User: The target is a DUF1934 domain-containing protein from Bacillota.

Target sequence: MQKNVTIQIQGRQKYPEGHEDQQDLLVSGRFYERNGVFYVLYKEAENDSTNLGEVTTFLTINRDSVVLYRKGAVNITQEFKKGVLHRSIYNTCYGNMNLSVMPSLVESDLTVNGGRISLGYDLFVDDKLVSYNGLLLNVKEDIPQ

Starting minibinder: VRIKRNFTKKTLEEIAKKIVKKVKKEIGGEKGGKKVVKKLEKIFETNVKIFWPYATEFLFNRAVFKVLLEKIAAKLVKEYREELARR

The two are predicted to dock like this:
Amino acid sequence: MQKNVTIQIQGRQKYPEGHEDQQDLLVSGRFYERNGVFYVLYKEAENDSTNLGEVTTFLTINRDSVVLYRKGAVNITQEFKKGVLHRSIYNTCYGNMNLSVMPSLVESDLTVNGGRISLGYDLFVDDKLVSYNGLLLNVKEDIPQ
Amino acid sequence: VRIKRNFTKKTLEEIAKKIVKKVKKEIGGEKGGKKVVKKLEKIFETNVKIFWPYATEFLFNRAVFKVLLEKIAAKLVKEYREELARR
């Protein structure tokens, strides 16, 4: 049974030269559970872009892994599992990149009512480390009015 | 949608401008180089618009964006060099 949810996405990136970025995003999406697996679905840039730039994000959350799938202007599948280097190909109409993640933290505390997903990982482009990343997602059920 | 970031769309635009400037310095005074630079500028403008909404979470940050644009630039310069060598 799918639910309307608000998803808070708190991100932090640290670059090898010491510079840091932070973001705190709030998006609307859908959330459901099936056979112990949780699913999150949201669309980005509904307020900031034209129809040409829309991306739909799907997250599949198991006990010890998260799979990111993006479809639209950006297309990629990326697995996050602690200690497992996962390589993917980022495709655009102008070029491709090899992306890899090496997660040190993959945790979730979810019920059918929502909860938290925590990721910590090193990000590589063409086998070169580009950033240290932390993400915390909070999924909260919207209250019908 | 509420969005708070410590960098802006202009940050991505500045990354794009620096790469274009480097390519312009390399080939902008050569035969056909100005056309390649203009093509690169248009591609980068489009990439800022498309990529910006997704540049800040999971896999996409300013460092990934920079590498993407550098790869696009390197591809166009290589193609230009190969075409020039055939003449």

Reply: Every structure and binding outcome here is computed, not measured.

User: The first design has glutamine in place of both Thr56, which grazes target Gln23 and Leu25, and Phe60, which rests on target Tyr90. How does this change predicted affinity?

Reply: Probably lowers it, so the starting design remains the reference. Gln56 only brushes target Glu44, Gln60 turns to target Gln23, and binder Phe58 loses part of its hydrophobic pocket. The mutations may unsettle the loop carrying all three.

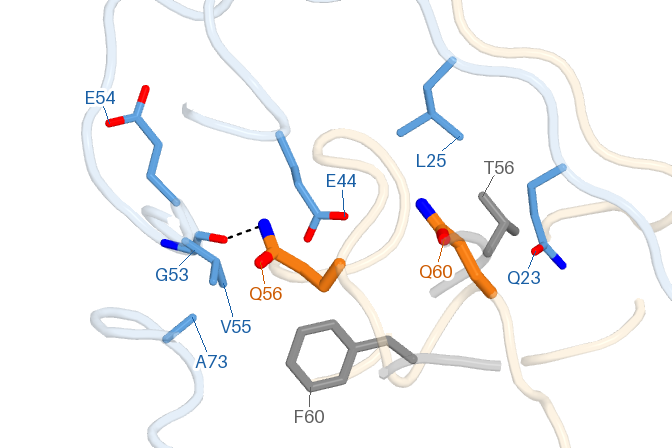
Glutamine in place of Thr56 and Phe60, with old side chains gray, new ones orange, and target residues, including Gln23 and Glu44, blue. Here and below, any dashes link polar atoms that lie close in one sampled model; some don't hold up in repeat predictions, and the text doesn't count them.

User: Next is lysine in place of Thr46, which contacts target Tyr94, and asparagine in place of the loosely engaged Thr56. Is the predicted effect enhancing, neutral or detrimental?

Reply: Enhancing, and this becomes the reference. Lys46 has no steady partner, but Asn56 hydrogen-bonds to target Gln13, Asp21 and Gln23. Its short amide seems suited to that polar patch, though either mutation could contribute.

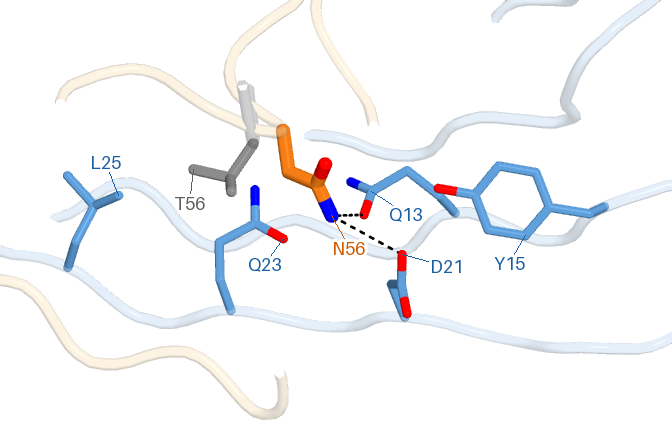
Asparagine in place of Thr56, with target Gln13, Asp21 and Gln23.

User: Binder Lys4 pairs its backbone with target Asp24, while Lys39 has no lasting contact. Does predicted binding survive histidine in place of Lys4 and tyrosine in place of Lys39?

Reply: Yes, intact, though neither is kept. His4 leans on target Gln23 and Tyr39 skims target Tyr94. A new backbone bond from binder Val1 to target Leu26 may offset the lost pairing.

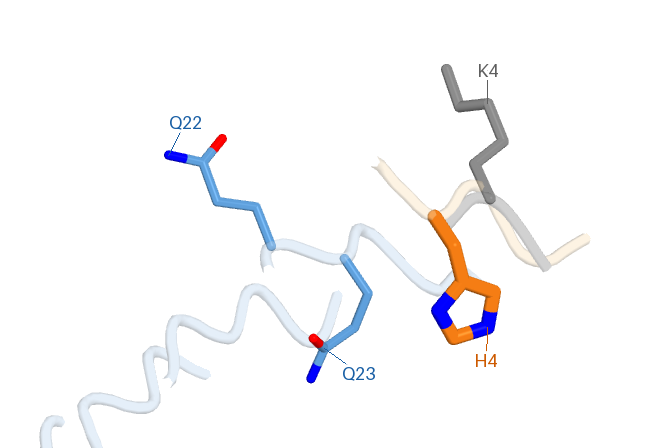
Histidine in place of Lys4, with target Gln22 and Gln23.

User: Take aspartate in place of Trp52, which has no steady partner, threonine in place of the hydrogen-bonding Asn56, and methionine in place of Arg62, which touches target Tyr15 and salt-bridges target Asp21. Do they do anything at all?

Reply: Yes, they weaken predicted binding greatly and are dropped. Asp52 finds no partner, Thr56 keeps only a backbone bond to target Gln13 and contact with Gln23, and Met62 hardly reaches the target. Losing both links to target Asp21 is a plausible cause.

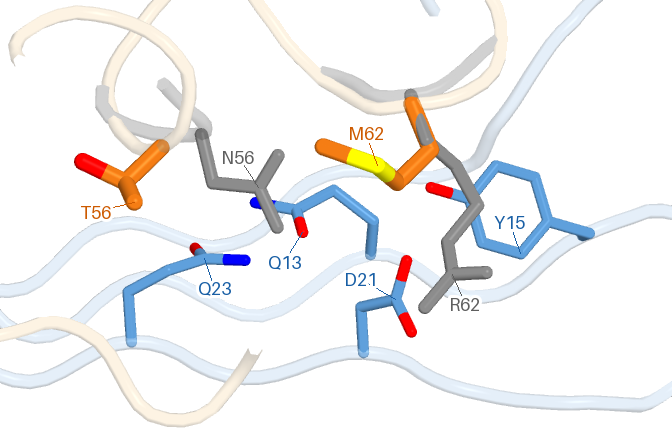
Threonine in place of Asn56 and methionine in place of Arg62, with target Gln13, Tyr15 and Asp21.

User: Binder Glu57 bonds to target Tyr42 and Arg70, while Asn61 touches target Tyr15 and hydrogen-bonds to target Ser131. Should arginine in place of Asn56, tyrosine in place of Glu57 and leucine in place of Asn61 go into affinity maturation?

Reply: No; they seem to undermine predicted binding severely. The binder shifts, with Arg56 bonding to the backbone of target Ala45, Tyr57 against target Glu44 and Val55, and Leu61 against target Gln13. The asparagines' lost hydrogen bonds may have been positioning the loop.

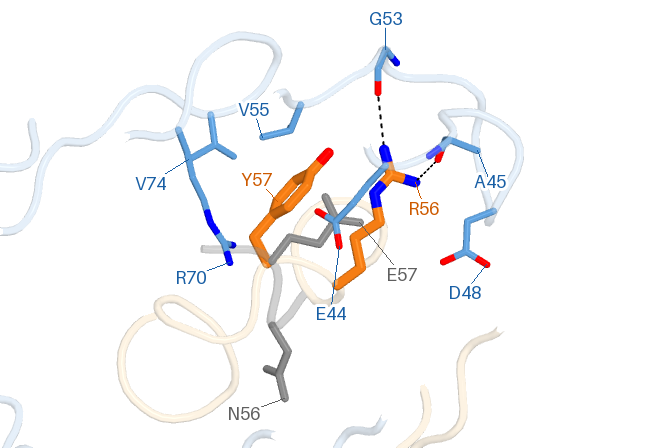
Arginine in place of Asn56 and tyrosine in place of Glu57, with target Glu44, Ala45 and Val55.

User: Binder Asn6 pairs with target Gln22, and Lys49 touches target Glu46. How do serine in place of Asn6 and methionine in place of Lys49 change modelled affinity?

Reply: They probably leave it unchanged, and the reference stands. Ser6 preserves the pairing and hydrogen-bonds to target Asp21, while Met49 meets target Leu52. One small polar residue apparently covers for another.

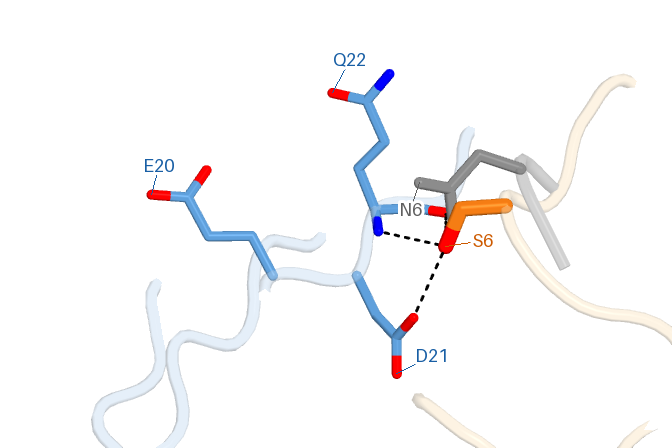
Serine in place of Asn6, with target Glu20, Asp21 and Gln22.

User: Classify histidine in place of both the unengaged Trp52 and Arg62, the salt-bridge partner of target Asp21: enhancing, neutral or detrimental?

Reply: Detrimental in the prediction, so neither stays. His52 touches target Glu46, and His62 hydrogen-bonds to target Tyr15 and Asp21. Mostly uncharged, histidine may substitute poorly for arginine. The binder also loses backbone pairing with target Gln22 and Asp24.

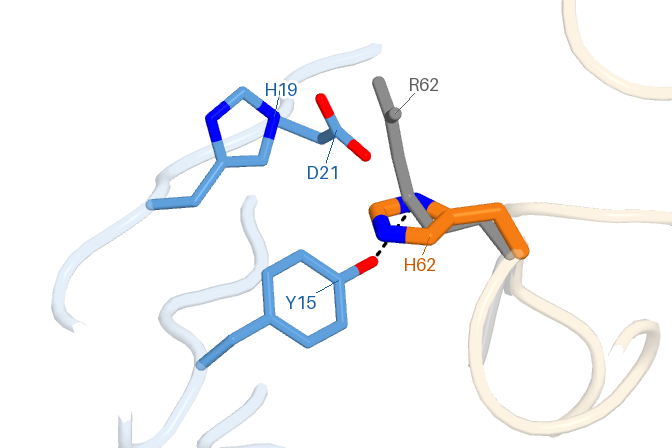
Histidine in place of Arg62, with target Tyr15, His19 and Asp21.

User: Binder Leu59 nestles among target Leu68, Ile76, Gln78 and Leu99. Does computed binding survive threonine in place of Leu59, with isoleucine in place of the strand-pairing Lys4?

Reply: Yes, at about the same level, leaving the reference unchanged. Ile4 only grazes target Asp24, and Thr59 contacts target Gln78 and Leu123. Binder Val64 now reaches target Leu99, perhaps compensating for the smaller side chain.

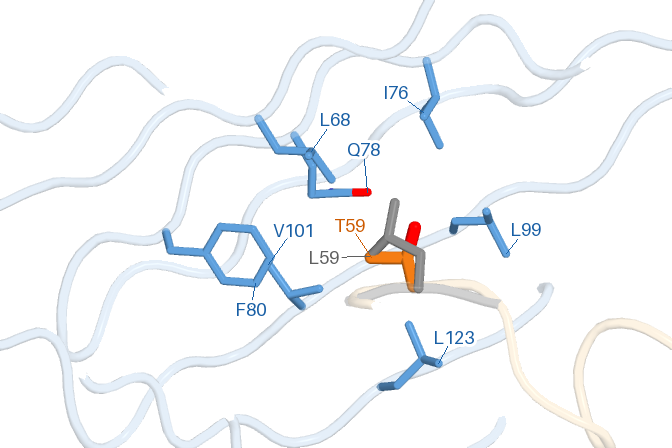
Threonine in place of Leu59, with target Gln78, Leu99 and Leu123.

User: Binder Ile3 touches target Leu25, Phe51 has no steady partner, and Phe60 lies against target Val74, Tyr90 and Leu99. Do histidine in place of Ile3, tryptophan in place of Phe51 and arginine in place of Phe60 do anything?

Reply: Yes, they weaken predicted binding and are set aside. His3 retains its contact and Trp51 reaches target Tyr90, but Arg60 sits near target Arg70. Trading hydrophobic packing for charge repulsion probably hurts.

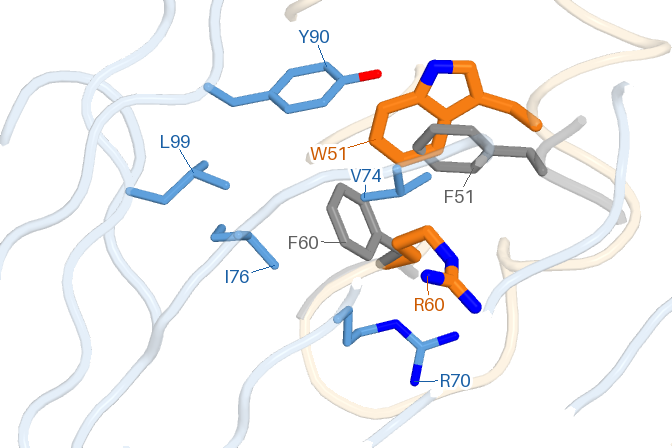
Arginine in place of Phe60 and tryptophan in place of Phe51, with target Arg70, Val74 and Tyr90.

User: Consider alanine in place of Phe7, which touches target Asp21, and methionine in place of Asn61, the partner of target Tyr15 and Ser131. Should they go forward?

Reply: No; predicted binding falls sharply. Ala7 loses contact, Met61 moves to target Ile76 and Tyr90, and the binder repositions. Both designs with a hydrophobic residue at 61 shift, suggesting that asparagine helps locate the loop, though neither isolates it.

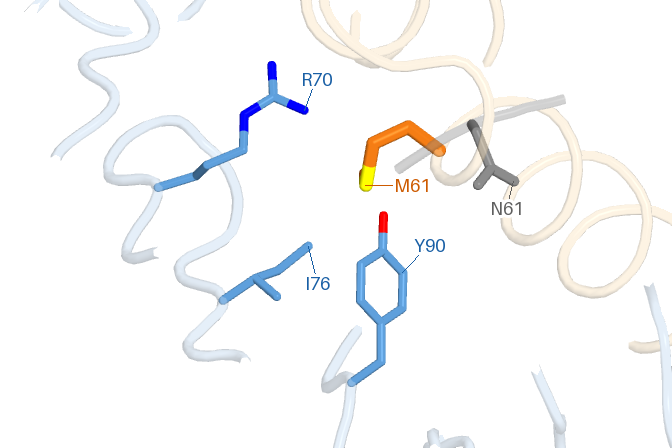
Methionine in place of Asn61, with target Arg70, Ile76 and Tyr90.

User: Binder Phe58 fills a pocket of target Leu59, Leu68, Phe80, Leu119, Leu135 and Leu137. How does predicted affinity change with tryptophan in place of Phe58, glutamine in place of Phe60 by target Tyr90, and serine in place of Asn61 by target Ser131?

Reply: It probably drops, so the reference holds. Trp58 keeps the pocket contacts and hydrogen-bonds to target Tyr42, Gln60 bonds to target Arg70, and Ser61 loses the bond to target Ser131. The cost may therefore lie at 60 and 61.

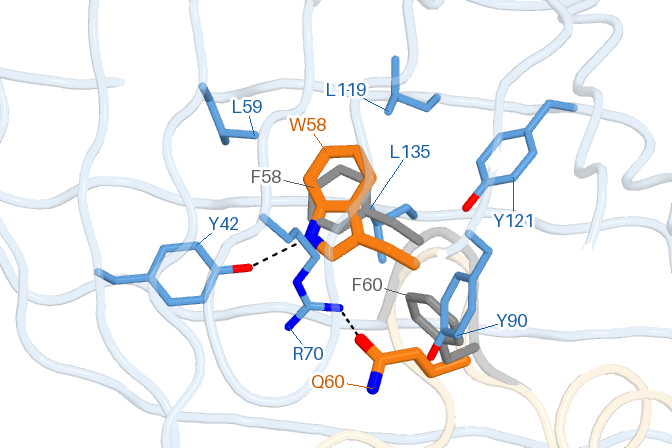
Tryptophan in place of Phe58 and glutamine in place of Phe60, with target Tyr42, Arg70 and Leu135.

User: How would you classify asparagine in place of Lys49, beside target Glu46, with isoleucine in place of Leu59, against target Leu68 and Ile76?

Reply: Neutral by prediction, and not carried forward. Asn49 scarcely reaches target Glu46, while Ile59 exchanges target Leu68 for Leu123 and keeps its other neighbours. As with threonine, this site seems tolerant of shape.

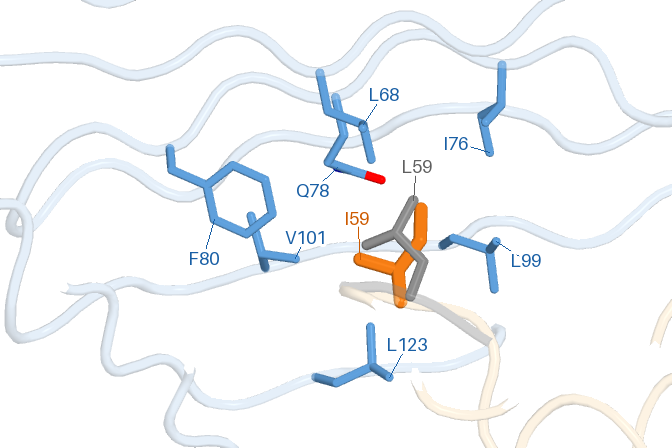
Isoleucine in place of Leu59, with target Leu68, Ile76 and Leu123.

User: Does modelled binding survive asparagine in place of Glu57, which salt-bridges target Arg70, and proline in place of the pocket-filling Phe58?

Reply: No, it weakens, and both are discarded. Asn57 merely rests on target Arg70. Pro58 keeps a backbone bond to target Tyr121 but touches only Leu135 in the target's pocket, probably leaving too much of it empty.

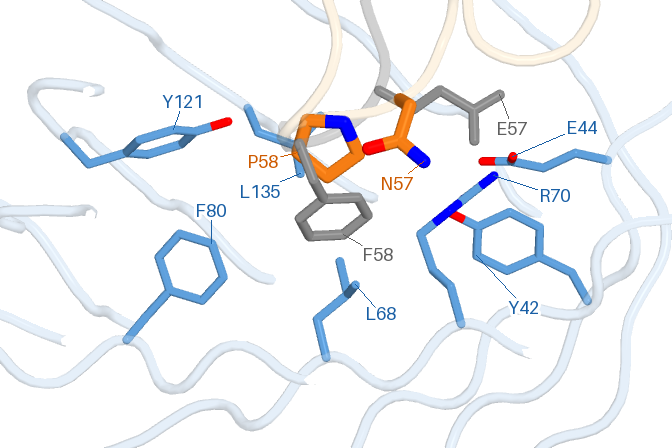
Proline in place of Phe58 and asparagine in place of Glu57, with target Arg70, Tyr121 and Leu135.

User: Does aspartate in place of Val1, which contacts target Leu26 and Val27, do anything alongside arginine in place of Phe58 in the pocket?

Reply: Yes, the pair weakens computed binding and is not kept. Asp1 has no stable contact, and the binder shifts, with Arg58 outside the pocket, salt-bridging target Glu44 near target Arg70. A hydrophobic cavity is likely a poor home for a charge.

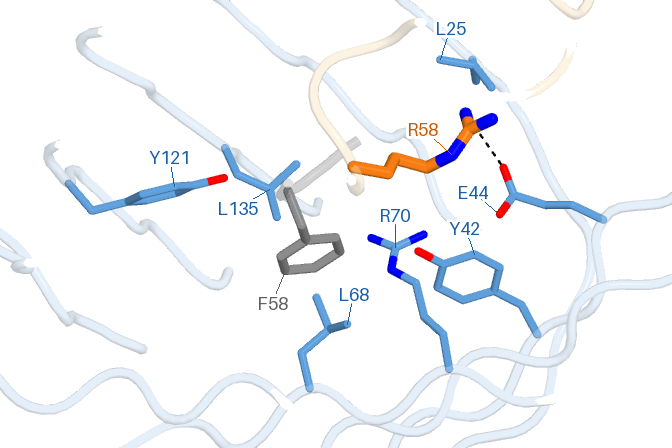
Arginine in place of Phe58, with target Glu44, Arg70 and Leu135.

User: Binder Tyr54 touches target Val55 and Val74, and Glu57 bonds to target Tyr42 and Arg70, near target Glu44. Should arginine in place of Tyr54 and proline in place of Glu57 go into affinity maturation?

Reply: Yes; they seem to boost predicted binding, giving a new reference. Arg54 salt-bridges target Asp48, bonds to the backbone of target Gly53 and lies along target Leu52 and Val55. Pro57 meets target Ile9. Proline may stiffen the loop and relieve repulsion from target Glu44, but its share cannot be separated from arginine's.

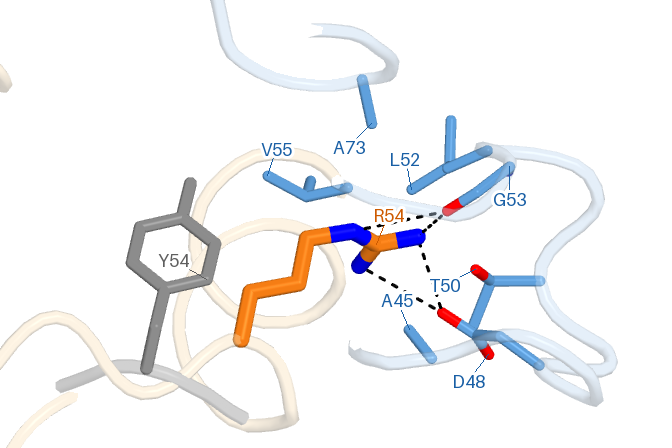
Arginine in place of Tyr54, with target Asp48, Leu52 and Gly53.

User: Binder Val1 now touches target Val27, Pro53 skims target Asp48, and binder Leu68 contacts target Met97. How do methionine in place of Val1, asparagine in place of Pro53 and phenylalanine in place of Leu68 change expected affinity?

Reply: They probably raise it, and all three join the reference. Met1 spans target Leu25, Val27, Tyr42 and Glu44, and Asn53 meets target Thr50. Phe68 covers target Tyr90, Thr92 and Gly95 through Met97. Broader packing by the two larger side chains is a likely reason.

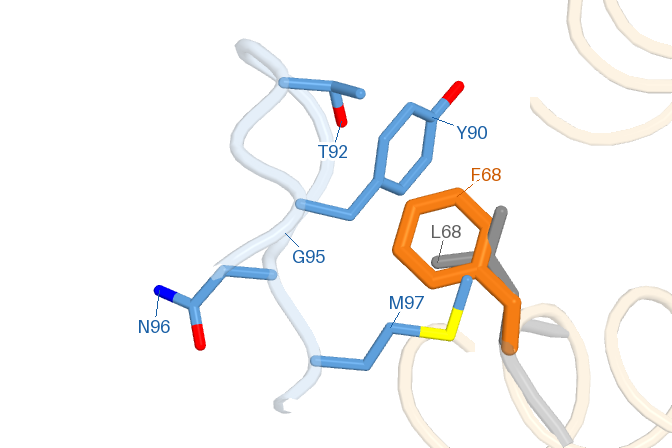
Phenylalanine in place of binder Leu68, with target Tyr90, Thr92 and Met97.

User: Classify valine in place of Ile3, now grazing target Asp24 and Leu25, with isoleucine in place of Val67, which touches target Val125.

Reply: Predicted to be neutral, so the reference stays. Both keep the same neighbours, and one carbon more or less appears to matter little here.

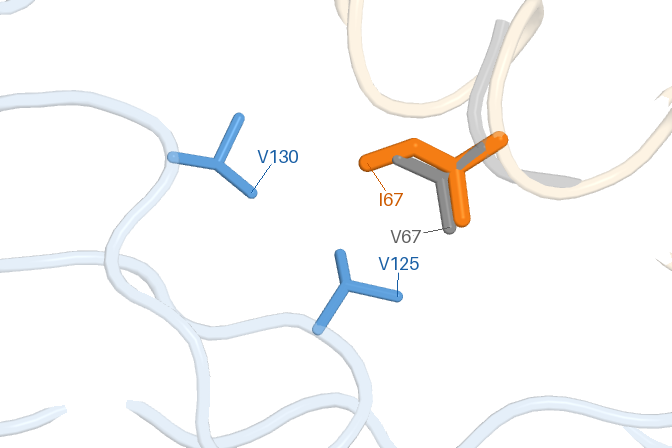
Isoleucine in place of Val67, with target Val125 and Val130.

User: Does predicted binding survive valine in place of Arg2, paired with target Leu26, and histidine in place of Asn53, against target Thr50?

Reply: Yes, intact, without displacing the reference. His53 still touches target Thr50, and Val2 keeps the pairing, presumably because it runs through the backbone.

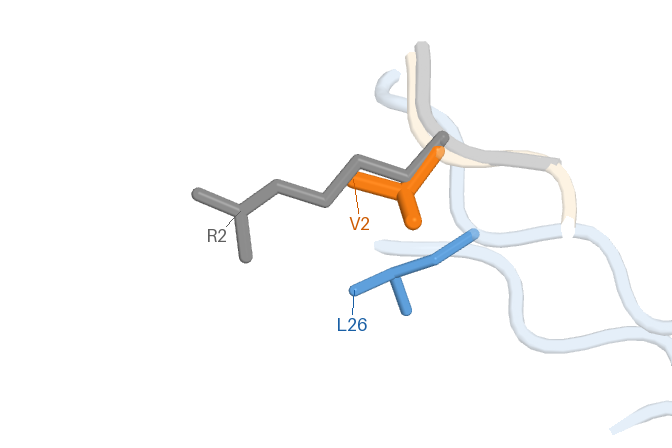
Valine in place of Arg2, with target Leu26.

User: Which design comes out best, and what does this target want?

Reply: The current reference, predicted to bind far better than the start. It carries Met1, Lys46, Asn53, Arg54, Asn56, Pro57 and Phe68.

Final sequence: MRIKRNFTKKTLEEIAKKIVKKVKKEIGGEKGGKKVVKKLEKIFEKNVKIFWNRANPFLFNRAVFKVFLEKIAAKLVKEYREELARR

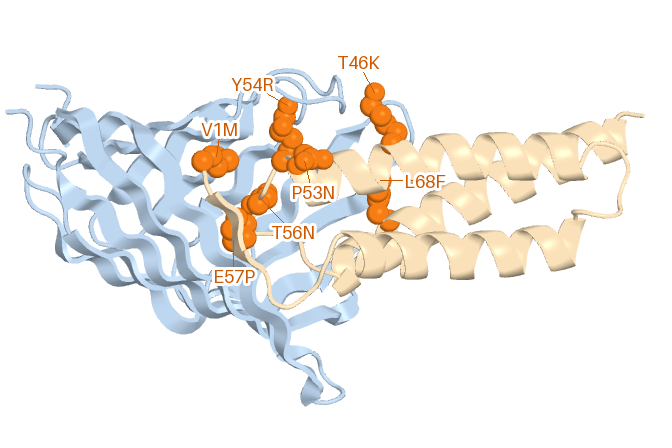
The whole final complex, target pale blue and binder pale orange, with side chains that differ from the start as orange spheres.

Because mutations come in groups, preferences at single positions are inferences. The predictions favor a binder loop with a large aromatic at 58 in the hydrophobic pocket, phenylalanine at 60 against target Tyr90, and asparagine at 56 and 61, the latter bonding to target Ser131. Arginine at 54 with proline at 57 suits this loop too.

Around it, they favor binder Arg62 opposite target Asp21, broad hydrophobic packing from binder positions 1 and 68, and an opening strand paired with the target's backbone. Binder positions 2, 4 and 59 tolerate some variety. The changes to avoid are proline or arginine at 58, polar or charged side chains at 60, hydrophobic ones at 61, and loss of the positive charge at 62.